# Redesigning a nanobody against a Eucalyptus SKP1 protein

The starting design is a nanobody (VHH) that rests all three of its binding loops, CDR1 to CDR3, on a largely helical surface of a Eucalyptus SKP1 component POZ domain-containing protein. Every structure and outcome here is computed, and none is measured.

Target sequence: MSSSRKIVLESSDKESFEVEVAVALECQTIKHMIEDDCAGDGIPLPNVSSKILSKIIEFCRKHVDADRERAGSASPAAADDELKAWDAEFIKVDQATLFDLILQII

Starting design: QVQLQESGGGLVQAGGSLRLSCAASGTTSSILYMGWYRQAPGKERELVAGIFDNGGTRYADSVKSRFTISRDNAKNTVYLQMNSLKPEDTAVYYCAAVLKYDLLQPYWGQGTQVTVSS

Predicted complex (target, then binder):
Amino acid sequence: MSSSRKIVLESSDKESFEVEVAVALECQTIKHMIEDDCAGDGIPLPNVSSKILSKIIEFCRKHVDADRERAGSASPAAADDELKAWDAEFIKVDQATLFDLILQII
Amino acid sequence: QVQLQESGGGLVQAGGSLRLSCAASGTTSSILYMGWYRQAPGKERELVAGIFDNGGTRYADSVKSRFTISRDNAKNTVYLQMNSLKPEDTAVYYCAAVLKYDLLQPYWGQGTQVTVSS
């Protein structure tokens, strides 16, 4: 039985994204909203477009998956190096997108 | 642990200029982003200006054309040239940094006071 709880994030342009809570908690802004709204599992993000939200989710999911793989890895240093390379490739986006990503992560 | 040290704050008359510096130490990793934020008493911290390692910048509307952010990647140092200062610019100015390989862990400095008198 999967123990993963999921929540729905709603973008400013009204797209819905269903994600594991563990993935959502990797983003500091979303984590704080979840902690403030403990009665609900749907989180509106009125300042985050679906383009940006999908990128945030992709980033957070990769890091959750990498943490899980690192825990089972015989070579944790190699797993960390692979994640670093992935992060460097991930940030090759246009400047406006990058600023929006940073503002949501901070 | 990354450590950020701001300097260059102080008291200045309206219309004057100051140059803030923020030096990062304690890391060999690339710093993707450095930014300046400010907080006046009783107000939320707000973005002033940010700069990426490739030179891309963003400014708050209230400081556009008066403030210039720049960085020296070799020294891991970011600068904020503040011209035409107004009393409304009075605040504690904080430096922030985000590492390229650890985007989920922002770092903050201790802050430097800027006071603009009329």
């Amino acid at each position: 039985m999967s123990s993963s709880r999921k929540i729905v994030l709603e973008s400013s342009d009204k797209e819905s994204f269903e994600v594991e809570v563990a993935v959502a908690l990797e983003c500091q802004t979303i984590k704080h909203m979840i902690e403030d709204d403990c009665a609900g599992d749907g989180i509106p993000l009125p300042n985050v477009s679906s383009k940006i939200l999908s990128k945030i989710i992709e980033f957070c999911r990769k890091h959750v998956d990498a943490d899980r793989e690192r825990a089972g890895s015989a070579s944790p240093a190699a797993a960390d190096d692979e994640l670093k390379a992935w992060d460097a490739e991930f940030i090759k986006v246009d400047q406006a997108t990058l600023f929006d990503l940073i503002l949501q992560i901070i | 642990q990354v450590q950020l040290q701001e300097s260059g704050g102080g008291l200045v008359q309206a219309g004057g200029s100051l140059r803030l510096s923020c030096a990062a130490s304690g890391t060999t990793s690339s710093i993707l982003y450095m930014g300046w934020y400010r907080q006046a008493p009783g107000k939320e911290r707000e973005l002033v200006a940010g700069i990426f390692d490739n030179g891309g910048t963003r400014y708050a509307d209230s400081v556009k054309s008066r403030f210039t952010i720049s960085r020296d990647n070799a020294k891991n140092t970011v600068y904020l040239q503040m011209n035409s200062l107004k009393p409304e610019d009075t605040a504690v100015y904080y430096c922030a940094a985000v590492l390229k390989y650890d985007l989920l862990q922002p770092y903050w400095g201790q802050g430097t006071q800027v006071t603009v008198s009329s």

Numbering runs sequentially along each chain, with no antibody scheme. The binder's L32, Y33 and F52 cover a hydrophobic patch formed by target I91, L98, F99, I102 and I106, and binder R58 forms a salt bridge with target D100. CDR3 shares that patch and extends to target E26, F59, H63 and K84.

## K100S

What happens when serine replaces the binder's K100 in CDR3?

Predicted binding is improved, and K100S is carried forward. Lysine packs against target I91, whereas serine only grazes target D87 and I91, and binder V98 loosens against target I102. The contacts do not explain the gain, though removing a long, charged side chain from a greasy surface may help.

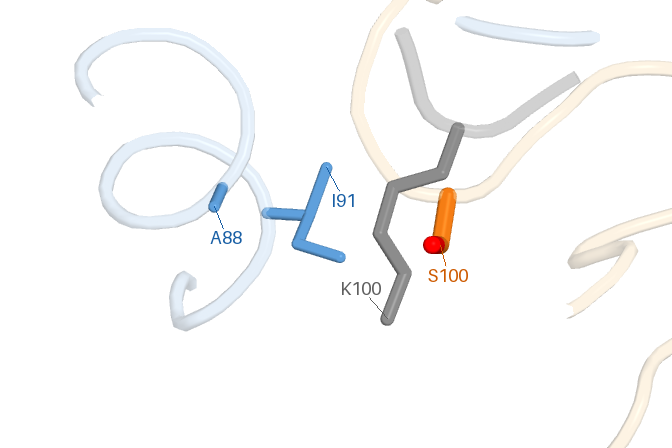
K100S beside target A88 and I91, with the old side chain gray, the new one orange and target residues blue. Here and below, any dashes link polar atoms that lie close in one sampled model; the discussion ignores those that don't recur across predictions.

## S100H

How does histidine fare at the same position?

S100H is expected to hurt, so serine stays. Serine lies lightly against target D87 and I91, but the histidine design cannot be placed reliably. The ring may need more room than the site offers.

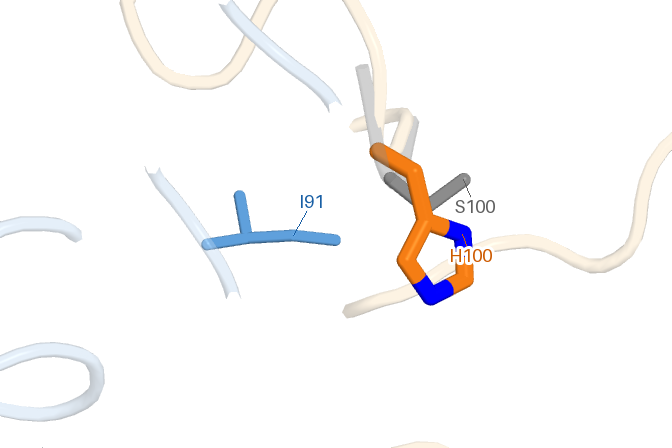
S100H laid onto the earlier pose, near target I91.

## P106E

What does glutamate do in place of the binder's P106 in CDR3?

Predicted binding is greatly reduced, and proline is kept. Proline lies against target I106 in the starting design, while the variant has no dependable pose. Charge beside a nonpolar residue, or a less rigid loop, could be responsible.

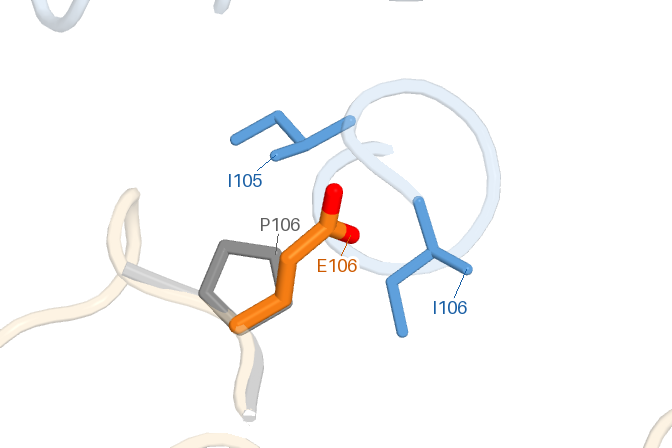
P106E laid onto the earlier pose, near target I105 and I106.

## V98N/D102R

What follows from placing asparagine at 98 and arginine at 102 in CDR3?

The calculation favors V98N/D102R, which becomes the best design so far. Binder D102 only brushes target F59 and D87. Arginine instead forms salt bridges with target E26 and D67, packs against and hydrogen-bonds to target H63, and makes a backbone hydrogen bond to target D87. A positive charge plausibly suits these acidic neighbors. However, binder N98 also sits closer to target I102 than valine does, and binder Q105 gains a hydrogen bond to target E26, so neither replacement earns sole credit.

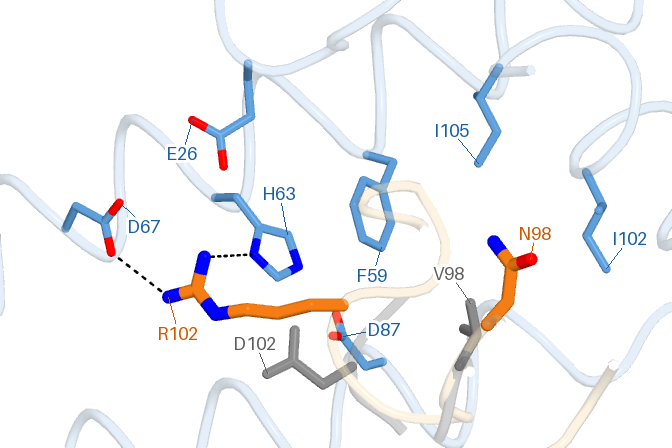
V98N/D102R with target E26, H63, D67, D87 and I102.

## F52M/N98M

How does the binder fare with methionine at both 52 in CDR2 and 98 in CDR3?

Predicted binding is essentially unchanged, and the pair is not adopted. Binder M52 keeps phenylalanine's contacts with target L98, F99 and I102 but loses Q95, while binder M98 adds target I106. Gains and losses, here and elsewhere, may cancel.

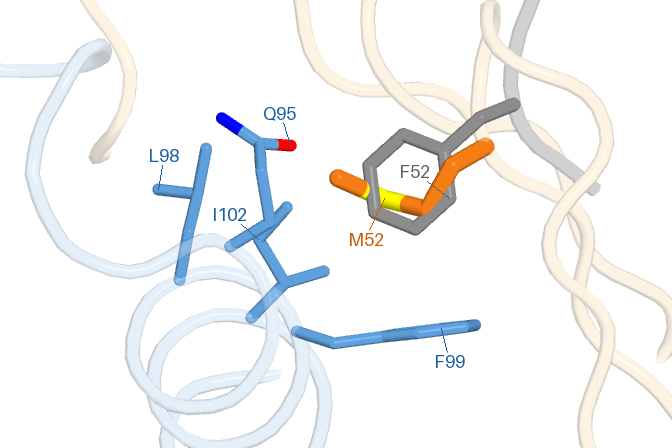
F52M with target Q95, L98, F99 and I102.

## L104E

What if the binder's L104 in CDR3 becomes glutamate?

A much weaker binder is expected, so the replacement is dropped. Leucine packs against target I56 and F59, and no trustworthy pose emerges with glutamate. Burying a charge against these hydrophobic helix residues is probably costly.

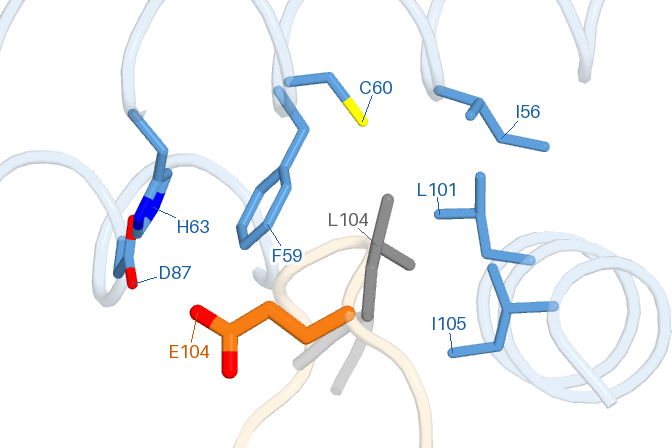
L104E laid onto the earlier pose, near target I56, F59 and L101.

## G50E/F52D

What is the effect of acidic residues at 50 and 52 in CDR2?

The pair is strongly disfavored by the calculation and set aside. Binder G50 has no steady contact, but F52 lies across target Q95, L98, F99 and I102. The variant's placement is uncertain; its charges likely suit this mostly nonpolar helix face poorly.

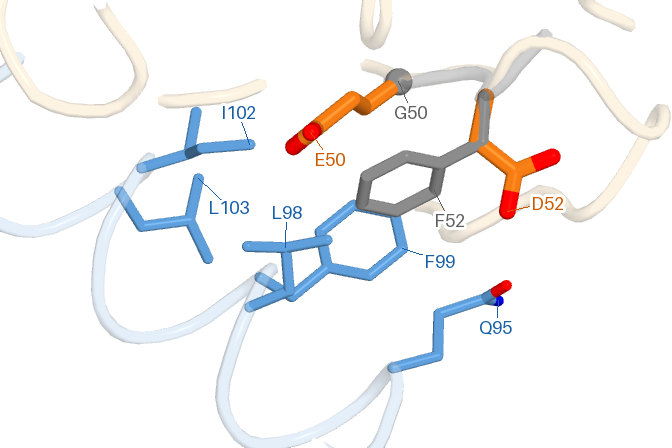
G50E/F52D laid onto the earlier pose, near target L98, F99 and I102.

## F52Y/S100G

What about tyrosine at 52 in CDR2 with glycine at 100 in CDR3?

Predicted binding is sharply reduced, and neither is kept. No reliable pose shows what becomes of the contacts around target F99 and I91. The added hydroxyl may be hard to bury, or glycine may loosen the loop.

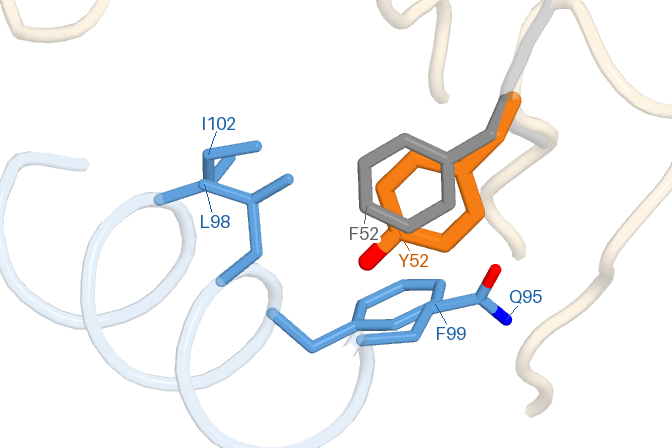
F52Y laid onto the earlier pose, near target Q95, L98, F99 and I102.

## Y101T

How does threonine compare with the binder's Y101 in CDR3?

Y101T is expected to be a weaker binder, so tyrosine remains. The ring spans target L83, K84 and D87, whereas threonine reaches only K84. The lost coverage seems to outweigh a regained salt bridge between binder R58 and target D100.

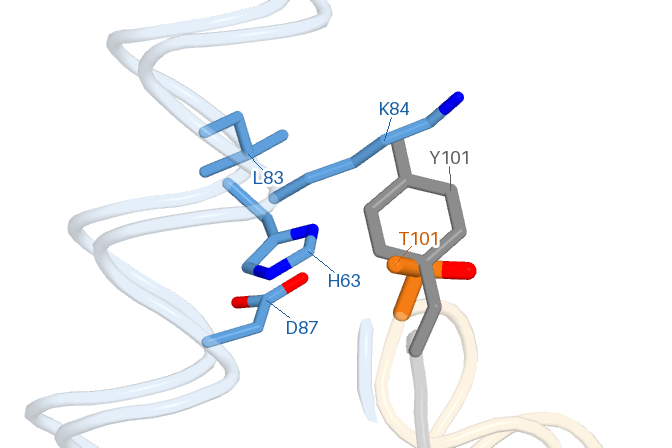
Y101T with target H63, L83, K84 and D87.

## F52Q/Y101L

What happens with glutamine at 52 in CDR2 and leucine at 101 in CDR3?

Together they are expected to hurt badly and are discarded. The binder gives up aromatic packing around both target F99 and target K84, and it finds no convincing pose. Either loss could contribute.

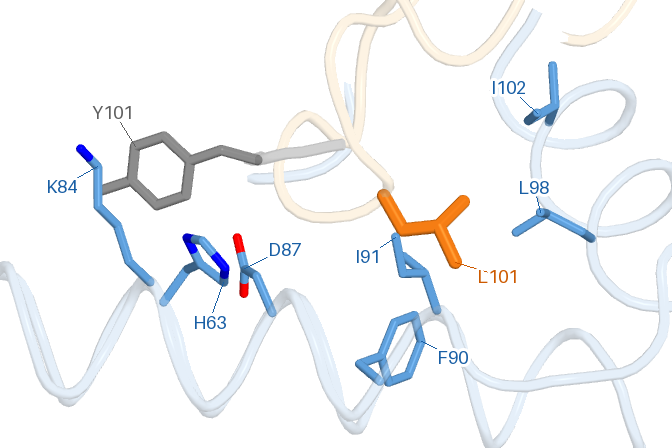
Y101L laid onto the earlier pose, near target K84, D87 and I91.

## F52W/R58V

What do tryptophan at 52 and valine at 58 do in CDR2?

The calculation disfavors this design, and it is not retained. Tryptophan keeps target F99 and I102 and gains L103, but loses Q95 and L98. Valine meets target L103 in place of F99, and binder Y33 also loses target F99. The larger ring may displace its neighbors, although its effect is not isolated.

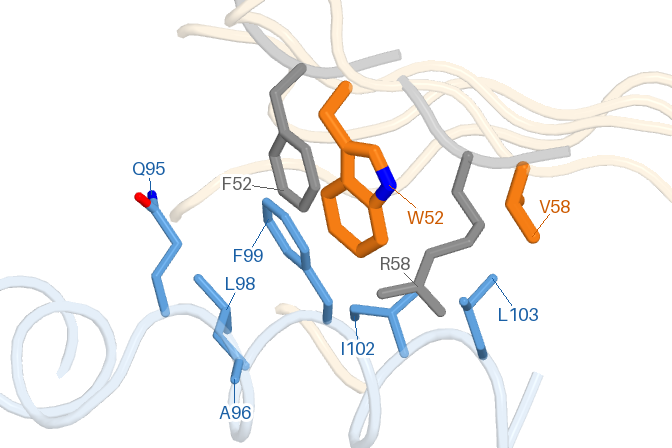
F52W/R58V with target Q95, L98, F99, I102 and L103.

## R58A

What if the binder's R58 alone is trimmed to alanine?

Predicted binding is about the same, and the best design so far stands. Arginine packs against target F99, while alanine just skims target F99 and L103. This suggests that arginine brings little net benefit.

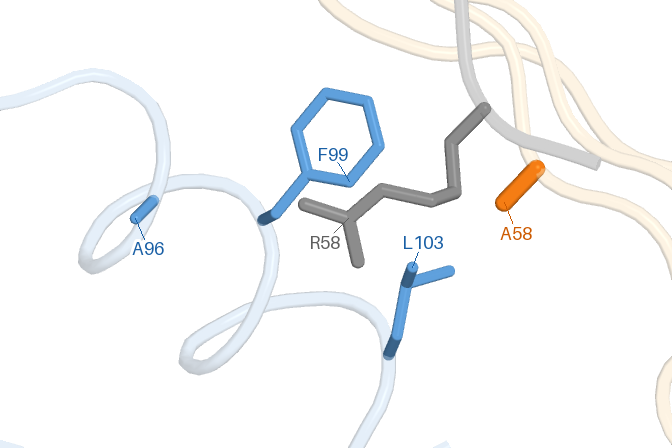
R58A with target A96, F99 and L103.

## Y33P

How does proline fare in place of the binder's Y33 in CDR1?

The calculation heavily disfavors it, so tyrosine stays. Tyrosine rests on target F99 and I102, and the proline design cannot be positioned with confidence. Proline removes the aromatic surface and may also distort the backbone.

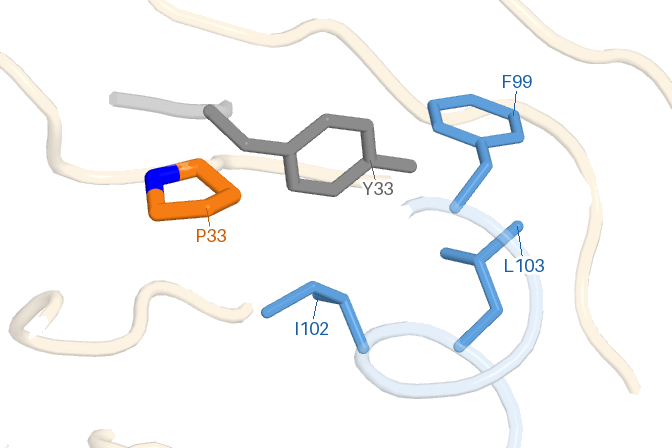
Y33P with target F99, I102 and L103.

## F52P

What does proline do at 52 in CDR2?

F52P is expected to be a far weaker binder and is left behind. The ring that covers target Q95, L98, F99 and I102 is gone, and the bound arrangement is unresolved. Lost packing and backbone strain are both plausible causes.

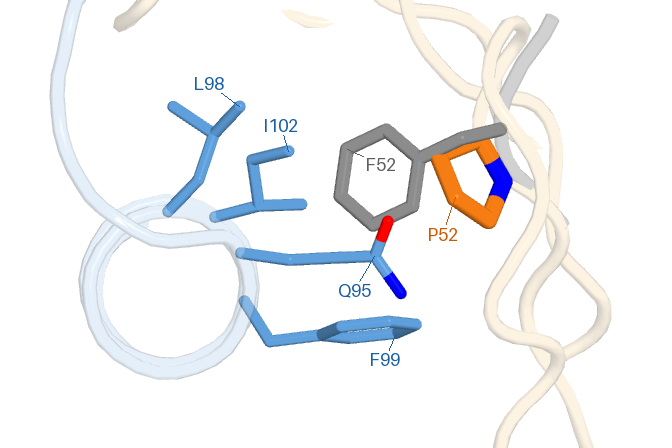
F52P laid onto the earlier pose, near target Q95, L98, F99 and I102.

## F52L/R58I

What comes of leucine at 52 and isoleucine at 58 in CDR2?

Predicted binding is greatly improved, making this the best design so far. Leucine keeps target Q95, L98 and F99 but releases I102, while isoleucine holds target F99 and adds L103. Binder N98 loses its packing on target I102, and binder Q105 its hydrogen bond to target E26. The two aliphatic side chains may fit this helix face better together, but the contacts alone do not explain so large a gain.

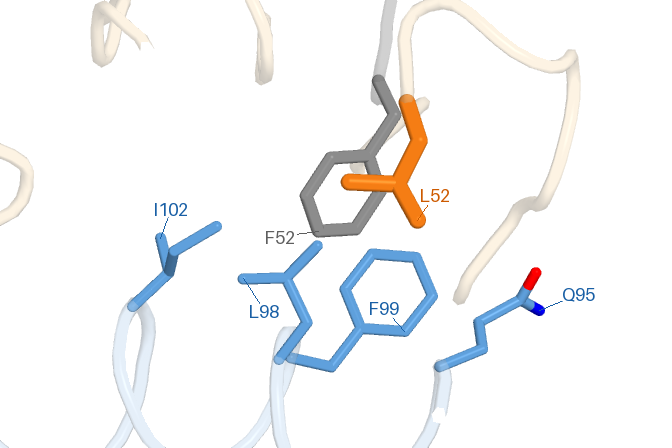
F52L with target Q95, L98, F99 and I102.

## Y33K/S100P

What about lysine at 33 in CDR1 with proline at 100 in CDR3?

Predicted binding is much reduced, and neither replacement is carried forward. Tyrosine's ring on target F99 and I102 gives way to a charge, and proline constrains the loop near target D87 and I91. Either could be at fault, and there is no dependable pose to consult.

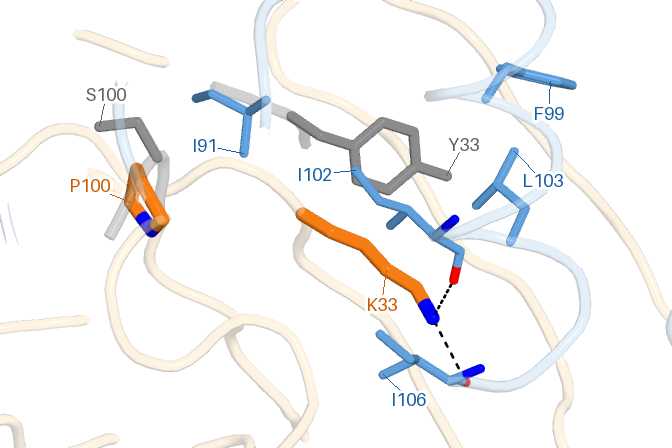
Y33K/S100P with target I91, F99 and I102.

## L104F

How does phenylalanine compare with the binder's L104 in CDR3?

L104F is expected to help and is kept. The ring retains leucine's contacts with target I56 and F59 and extends to C27, F90, L101 and I105, apparently filling a hydrophobic pocket more fully. Its backbone hydrogen-bonds to that of target Q28, and binder Q105 and P106 gain hydrogen bonds to target E26 and Q28, respectively. Binder L103 trades target I91 and I102 for F90.

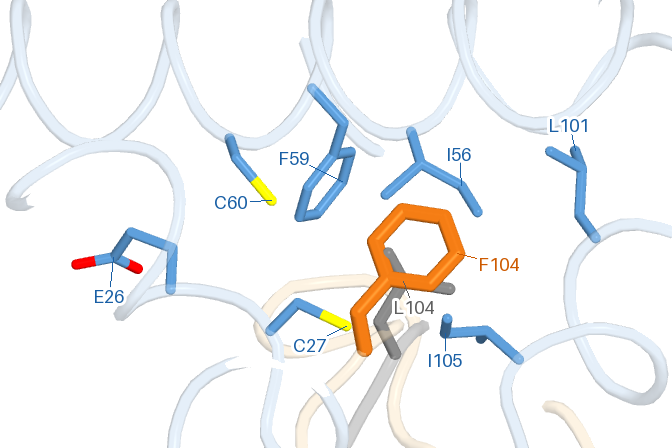
L104F with target C27, I56, F59, L101 and I105.

## The design with F52L/R58I/V98N/K100S/D102R/L104F

The best design overall carries these six replacements and is expected to be a far stronger binder than the start.

Final design: QVQLQESGGGLVQAGGSLRLSCAASGTTSSILYMGWYRQAPGKERELVAGILDNGGTIYADSVKSRFTISRDNAKNTVYLQMNSLKPEDTAVYYCAANLSYRLFQPYWGQGTQVTVSS

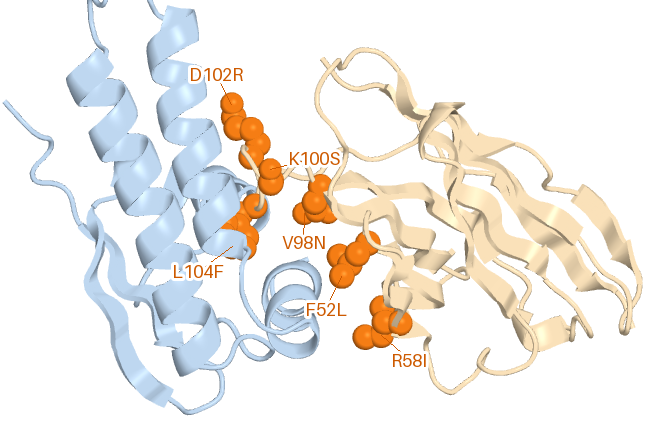
The final complex, with the target pale blue, the binder pale orange and side chains that differ from the start as orange spheres.

## What this target wants from a binder

The predictions favor hydrophobic cover of two areas. Binder L32, Y33, L52 and I58 lie over the surface around target L98, F99 and I102, with tyrosine preferred at 33 and an aliphatic pair at 52 and 58. Binder L103 and F104 occupy the area around target F59 and F90, where phenylalanine at 104 outperforms leucine. The binder's framework residues Y37, L47 and W108 add packing on target L103 and I106.

Elsewhere in CDR3, the calculation favors serine at 100, tyrosine at 101 and proline at 106. It also favors arginine at 102 together with asparagine at 98, although neither is among the final design's main contacts.

The predictions argue against glutamate at binder positions 104 and 106, proline at 33 and 52, histidine at 100 and threonine at 101. Designs with polar or charged replacements at 52, or lysine at 33, are also strongly disfavored, though each includes a second replacement that may share the blame.